User: The target is an HPt domain-containing protein from a Saprospiraceae bacterium: MEILIDLKLIREIVFRDDQLLKEMLDEWIQDSDLKMNAILEMVKANHTERLFNKIHELKTNFSMIHCPQGIQSCEQIIGFIERQDALDTLELNQLKLILSNVKKQLLNQIEHIK

The starting antibody Fv, numbered sequentially along each chain, is: VH: EVQLQESGPSLVKPSQTLSLTCSVTGDSFTGDYWSWIRKFPGNKLEYMGYIDSDGDTDYHPSLKSRISITRDTSKNQYYLQLNSVTTEDTATYYCASYKNDVWGAGTTVTVSS VL: DIVLTQSPATLSVTPGDSVSLSCRASQSVDFELHWYQQKSHESPRLLIKYTSRSVSGIPSRFSGSGSGTDFTLSINSVETEDFGMYFCQQNFFVPFTFGGGTKLEIK

Predicted starting complex, target first:
């Protein structure tokens, strides 16, 4: 399945400055990696309130790049937490794979900025 | 340009606490996360843990009970504390910047009676 | 923890030879596999990130390939400055882990 992104918002923020675009995409990747890793650790530690907040932060990152699959995956996990349902590895693996795909797309964009 | 330099004792006795400082100089300090890595005799590398820009840490499970990574952003310094050391903690210790792909020069710490 | 197994442990080559270094992960790390070089008396230096992506300032004779569990670092026409240790590293799962290393030495 194709994971969609739209960088229109970020491009508007940078006013055609290619170096600033590269920096913002690099920051997006790094920040999202850190948040994903923190989410995985918070699930292991059963830190439910911190987990809820971190997933909302990652959802915001997907919103910045208009990635509906990332947004929906985060919303699904938030729903499990709000319903106090058991959160299993399937949902976390899906989110991780979506992030991996988005990172590949962003790294390709960065490579074309020279 | 970002530069990292480790400092601290080169000799620590068993059961004591190893305390190291990573001093960061150069460009921006924001948005990064800072790691401690060590290299044992025999060239084995171990990723010990990191602290991110929000102050959240993650530690190697084998070290979790005795490691602490902290920061003082006003001094551009990051700290490693490793409690209850044994001779197996003898290693060269590096701090590293993830965002800038930069490592410090390393500091060798020997744990010996 | 993800175990990264590097092979061979030692490669003895003559400058000008082309070599391949293997890194195998105990479970898939997707494309999140990175390669470092460490020469004697130096800190590690990033050579290749994300399996195959070039790093600024690294000679083009270094390249990477693979995916999932099997990864390769290739050095076309080894030069005398290339001798030293090579480590793979994954950051897909915490804790981040390194391979045991491959020593590249002169024959």
């Amino acid at each position: 399945m194709e994971i969609l992104i739209d960088l229109k918002l970020i491009r508007e923020i940078v006013f055609r400055d290619d170096q600033l675009l590269k920096e913002m995409l690099d920051e997006w990747i790094q920040d999202s990696d850190l948040k994903m890793n923190a989410i995985l650790e918070m699930v292991k530690a059963n830190h439910t309130e911190r987990l809820f907040n971190k997933i909302h932060e990652l959802k915001t990152n997907f919103s910045m790049i208009h990635c509906p699959q990332g947004i929906q995956s985060c919303e699904q996990i938030i729903g499990f937490i709000e319903r106090q349902d058991a959160l299993d590895t399937l949902e976390l693996n899906q989110l991780k794979l979506i992030l991996s795909n988005v990172k590949k797309q962003l790294l390709n964009q960065i490579e074309h900025i020279k | 340009e970002v530069q990292l330099q480790e400092s601290g004792p080169s000799l620590v006795k068993p059961s004591q606490t190893l305390s190291l400082t990573c001093s960061v100089t150069g460009d921006s300090f924001t948005g990064d996360y800072w790691s401690w890595i060590r290299k044992f005799p025999g060239n084995k590398l171990e990723y010990m843990g990191y602290i991110d820009s929000d102050g959240d840490t993650d530690y190697h499970p084998s070290l979790k009970s005795r490691i602490s990574i902290t920061r003082d952003t006003s001094k551009n310094q990051y700290y490693l504390q490793l409690n209850s050391v044994t001779t197996e903690d003898t290693a060269t210790y590096y701090c590293a910047s993830y965002k800038n792909d930069v490592w410090g020069a390393g500091t060798t710490v020997t744990v010996s009676s | 923890d993800i175990v990264l197994t590097q092979s061979p442990a030692t490669l003895s080559v003559t400058p000008g030879d082309s070599v391949s270094l293997s890194c195998r992960a105990s479970q898939s790390v997707d494309f999140e596999l990175h390669w470092y070089q460490q020469k004697s008396h130096e800190s590690p230096r990033l050579l290749i990130k994300y399996t195959s992506r070039s790093v600024s300032g690294i000679p083009s004779r270094f390249s990477g390939s693979g995916s999932g569990t099997d990864f390769t670092l290739s050095i076309n026409s080894v030069e005398t400055e290339d001798f030293g240790m090579y480590f793979c590293q994954q950051n897909f799962f915490v804790p981040f882990t390194f391979g045991g290393g491959t020593k590249l030495e002169i024959k």

Advisor: Every structure and outcome here is computed, with nothing measured in a lab.

User: What happens with VH Asp52 to Gln, VH Tyr98 to Asn and VL Glu32 to Leu?

Advisor: This candidate is a far poorer predicted binder than its parent, the starting design. There, Glu32 forms a salt bridge with target Lys103, Tyr98 grazes target Gln30 and Asp33, and Asp52 has no consistent partner. The candidate cannot be placed reliably, and no single substitution can be blamed.

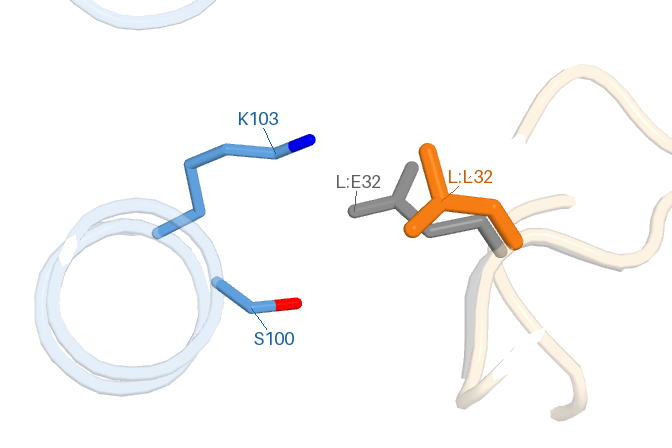
VL Glu32 (gray) to Leu (orange), overlaid on the parent's pose, with target Ser100 and Lys103 in blue. Dashes in these pictures mark polar contacts in a single prediction; only those that persist from model to model count as bonds in the text.

User: And VH Asp56 to Ser, with VL Tyr50 to Phe and Phe92 to Leu?

Advisor: Together they are predicted to be very damaging. In the parent, Asp56 pairs with target Arg50, Tyr50 rests on target Leu107, and Phe92 meets target Lys96 through packing and a backbone hydrogen bond. A charge, a hydroxyl and a ring go at once, leaving the new contacts uncertain.

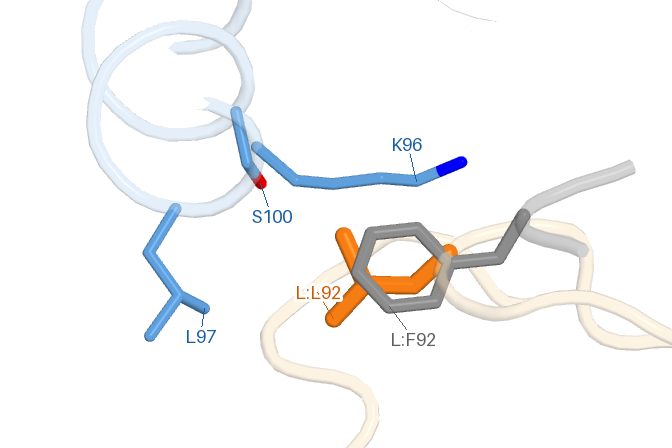
VL Phe92 to Leu, with target Lys96, Leu97 and Ser100.

User: What about VL Tyr50 to Asp alone?

Advisor: It is a much poorer predicted binder, with no dependable pose. A short, charged side chain probably cannot cover the hydrophobic target Leu107 as the ring does.

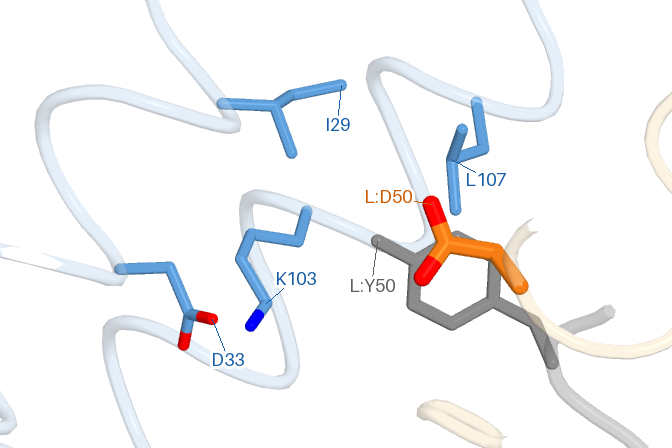
VL Tyr50 to Asp, with target Ile29, Asp33, Lys103 and Leu107.

User: VL Glu32 to Pro?

Advisor: That is predicted to be severely damaging. Proline offers no polar group in place of the one facing target Lys103 and may distort the loop, though the complex is too uncertain to show this.

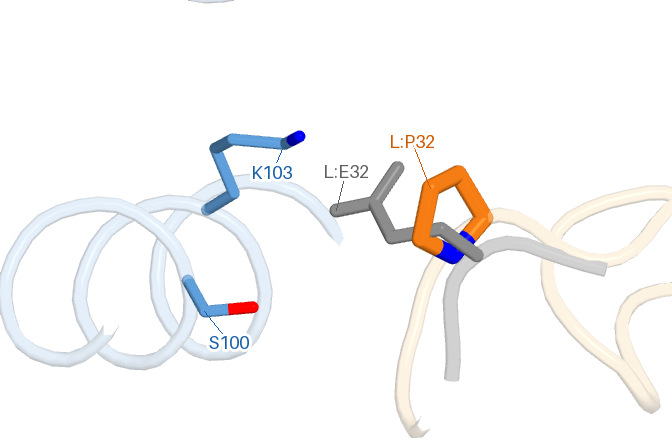
VL Glu32 to Pro, overlaid on the parent's pose, with target Ser100 and Lys103.

User: How about VH Asp56 to Gln with VL Phe31 to Gly?

Advisor: The pair makes a far poorer predicted binder, without a clear placement. Gln lacks the charge that attracts target Arg50, and Gly removes a ring lying against target Ser100, Lys103, Lys104 and Leu107. Either loss could matter.

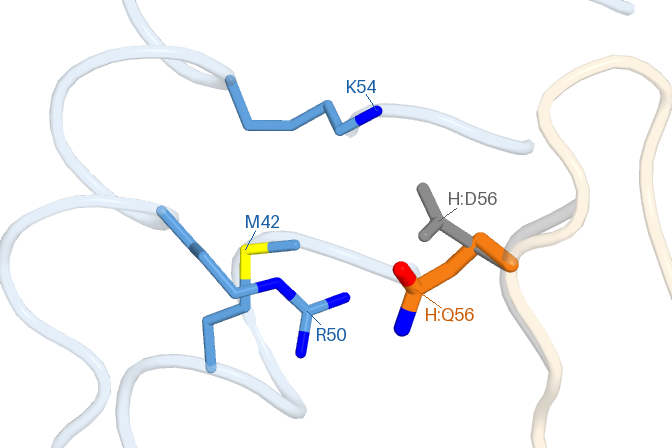
VH Asp56 to Gln, overlaid on the parent's pose, with target Met42, Arg50 and Lys54.

User: What does VL Tyr50 to Met do?

Advisor: It is predicted to be highly damaging, and its contacts are unresolved. Hydrophobicity alone seems insufficient beside target Leu107; tyrosine's flat shape may count.

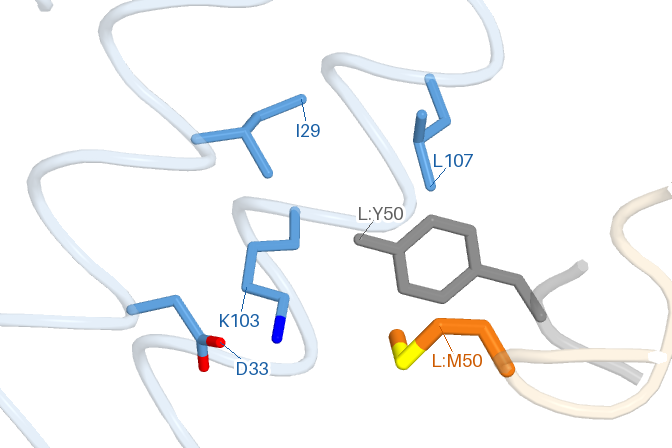
VL Tyr50 to Met, with target Ile29, Asp33, Lys103 and Leu107.

User: And VL Phe31 to Ser with VL Tyr50 to Glu?

Advisor: This is a much poorer predicted binder. Both rings touching target Leu107 give way to polar groups, plausibly uncovering that patch, but no trustworthy pose emerges.

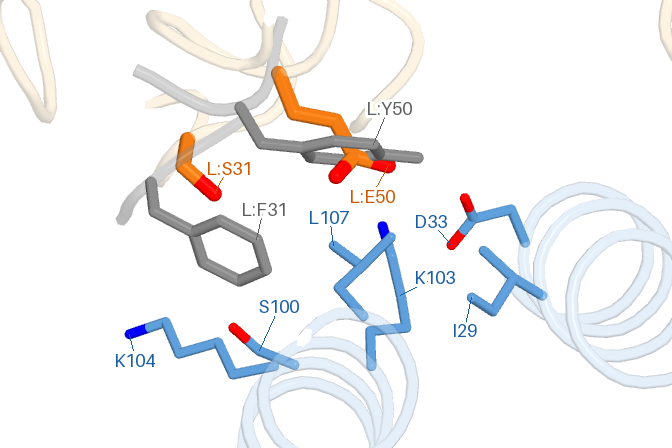
VL Tyr50 to Glu and Phe31 to Ser, with target Ile29, Asp33, Ser100, Lys103, Lys104 and Leu107.

User: VH Asp54 to His?

Advisor: The candidate is a poorer predicted binder, though the drop is less severe. Asp54 pairs with target Lys54 while sitting near the like-charged target Glu57. Losing the attraction may outweigh easing the repulsion; where histidine sits is unclear.

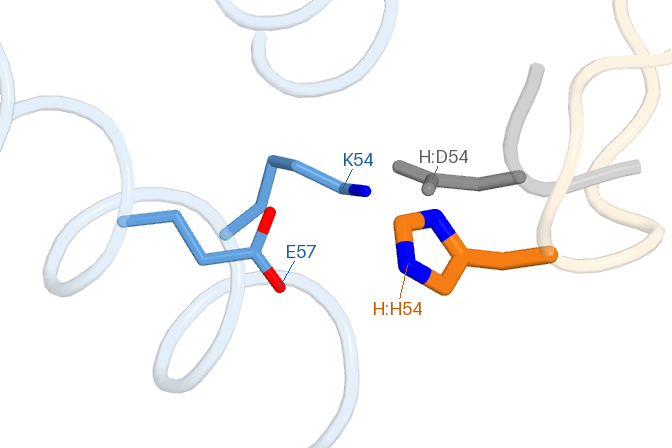
VH Asp54 to His, with target Lys54 and Glu57.

User: What of VH Asp52 to Thr, with VL Tyr50 to Val and Phe92 to Met?

Advisor: The combination is predicted to be very damaging, so the starting design remains the parent. The rings against target Leu107 and Lys96 both go, a possible cause, but no reliable complex is modelled and the effects cannot be separated.

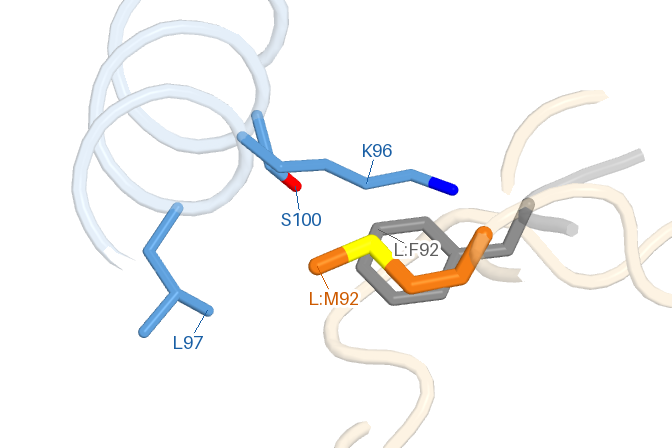
VL Phe92 to Met, with target Lys96, Leu97 and Ser100.

User: How does VH Lys99 to Asn fare?

Advisor: It is a far better predicted binder and becomes the parent. Lys99 forms a salt bridge with target Glu27 and leans on target Gln30, whereas Asn only brushes Gln30. Meanwhile, VH Tyr33 gains packing and a hydrogen bond with target Asp31, and VH Tyr98 settles against target Asp33. The shorter side chain may let these rings approach more closely.

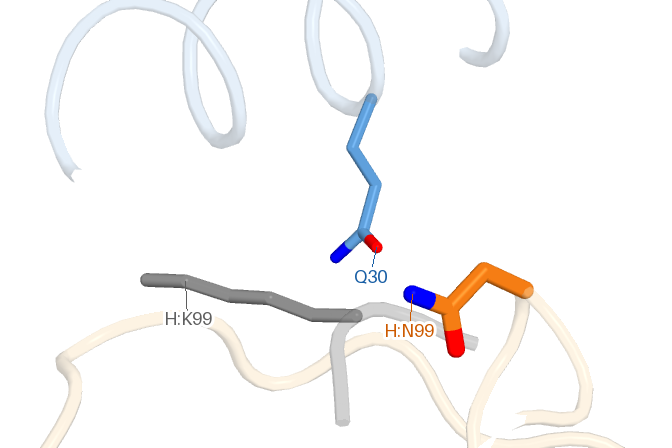
VH Lys99 to Asn beside target Gln30, with the earlier binder overlaid on the new pose.

User: VL Phe92 to Trp?

Advisor: This substitution is predicted to be advantageous and carries forward. Trp keeps the packing and backbone hydrogen bond with target Lys96 and also reaches target Leu97 and Ser100. Its larger ring probably covers more of that helix.

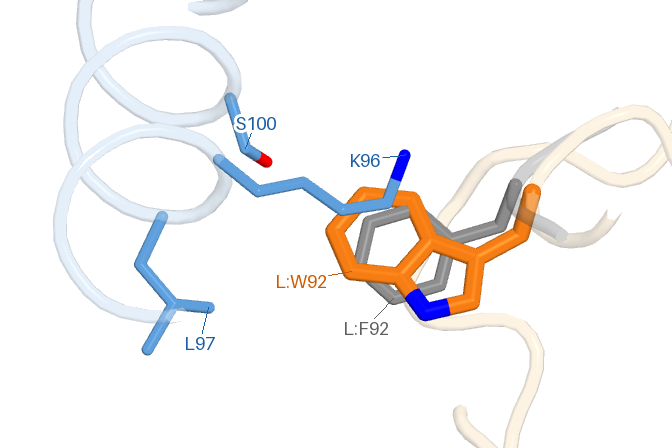
VL Phe92 to Trp, with target Lys96, Leu97 and Ser100.

User: And VH Asp58 to Ile with VL Val94 to Thr?

Advisor: The result is a better predicted binder, and both are kept. Ile removes a negative charge beside target Glu41, plausibly easing repulsion, and lies against both Glu41 and target Asn37. Thr trades valine's packing against Asn37 for glancing contact with target Asn37, Glu41 and Lys44. VH Tyr50 also gains a hydrogen bond to Asn37. Neither substitution can take sole credit.

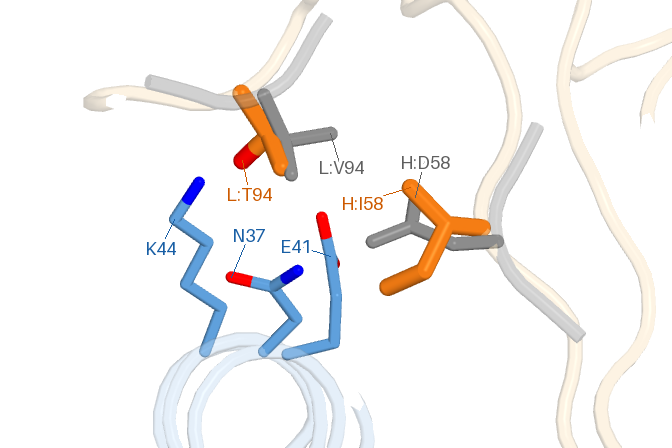
VL Val94 to Thr and VH Asp58 to Ile, with target Asn37, Glu41 and Lys44.

User: What about VL Arg53 to Pro with VL Thr94 to Glu?

Advisor: They are predicted to be strongly damaging, so the parent stays. Pro loses arginine's packing against target Leu107, hydrogen bond to Asn108 and salt bridge with Glu111. Glu pairs with target Lys44 but brings negative charge near target Glu41. Backbone strain, repulsion or both could be responsible.

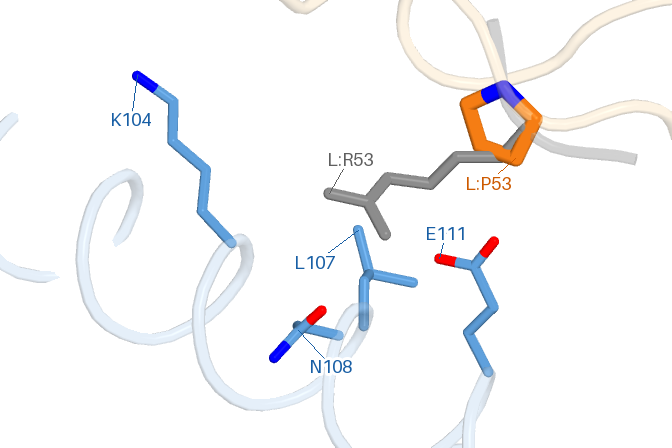
VL Arg53 to Pro, with target Lys104, Leu107, Asn108 and Glu111.

User: How about VH Thr30 to Arg, VH Asn100 to Gly and VL Glu32 to His?

Advisor: This candidate is a better predicted binder and the new parent. His gives up the salt bridge to target Lys103 but rests against it, hydrogen bonds to target Ser100 and removes an acid near target Asp33. Before and after, VH position 30 only skims target Glu27, and VH position 100 has no stable partner.

Elsewhere, VH Gly31 and Asn99 gain hydrogen bonds to target Glu27 and Gln30 respectively, while losses include VL Asp30's salt bridge with target Lys104. Each substitution's share is unknown.

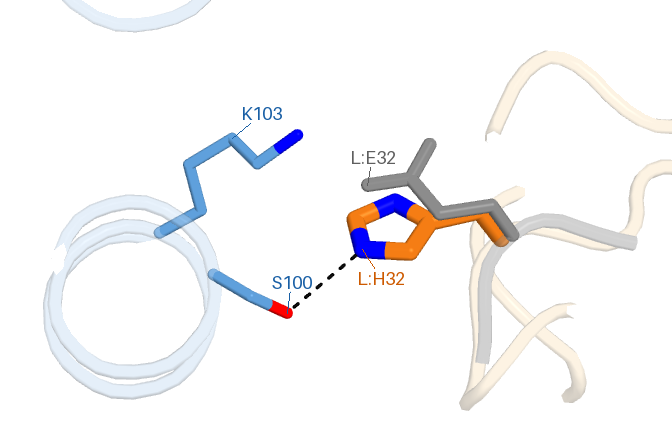
VL Glu32 to His, with target Ser100 and Lys103.

User: And VL Arg53 to Gly?

Advisor: It is predicted to be tolerated, about level with the parent, which stays. Arginine's contacts shrink to a faint touch on target Glu111, but VL Ser54 gains hydrogen bonding to Glu111, perhaps compensating. Losing arginine's side chain therefore seems insufficient to explain the earlier result with Pro and Glu.

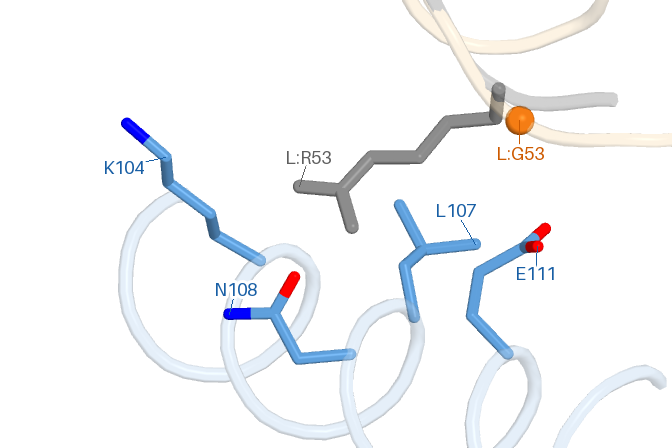
VL Arg53 to Gly, with target Lys104, Leu107, Asn108 and Glu111.

User: Which design comes out best overall?

Advisor: The current parent, a far better predicted binder than the start. It carries VH Arg30, Ile58, Asn99 and Gly100, with VL His32, Trp92 and Thr94: VH: EVQLQESGPSLVKPSQTLSLTCSVTGDSFRGDYWSWIRKFPGNKLEYMGYIDSDGDTIYHPSLKSRISITRDTSKNQYYLQLNSVTTEDTATYYCASYNGDVWGAGTTVTVSS VL: DIVLTQSPATLSVTPGDSVSLSCRASQSVDFHLHWYQQKSHESPRLLIKYTSRSVSGIPSRFSGSGSGTDFTLSINSVETEDFGMYFCQQNWFTPFTFGGGTKLEIK

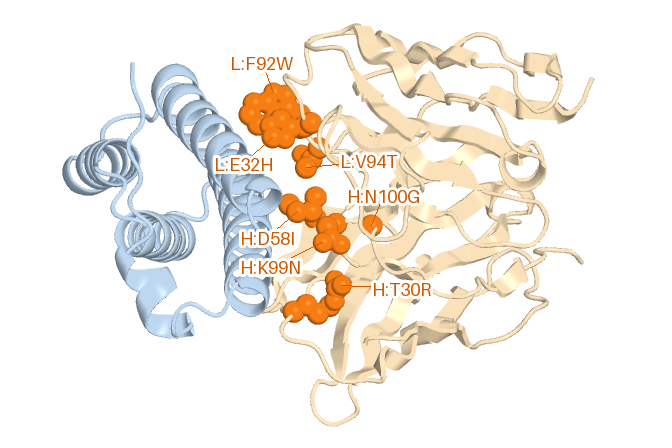
The final complex, with the target pale blue, the binder pale orange and substituted side chains as orange spheres.

User: So what does this target want from a binder?

Advisor: The predictions favor aromatic rings against its helices: VL Trp92 at target Lys96 and Ser100, VL Phe31 at Ser100 and Lys104, VL Tyr50 at Leu107, and VH Tyr33, Tyr50 and Tyr98 around target Leu34. They also favor a short, neutral, polar residue at VH 99 and acids at VH 54 and 56, facing target Lys54 and Arg50. VH Ile58 and VL His32, which replace acids near target acids, have support only in combinations.

VL Arg53 appears replaceable. The predictions argue against replacing VL Tyr50, putting proline at VL 32 and, less certainly, shrinking other interface rings or placing negative charge beside target Glu41.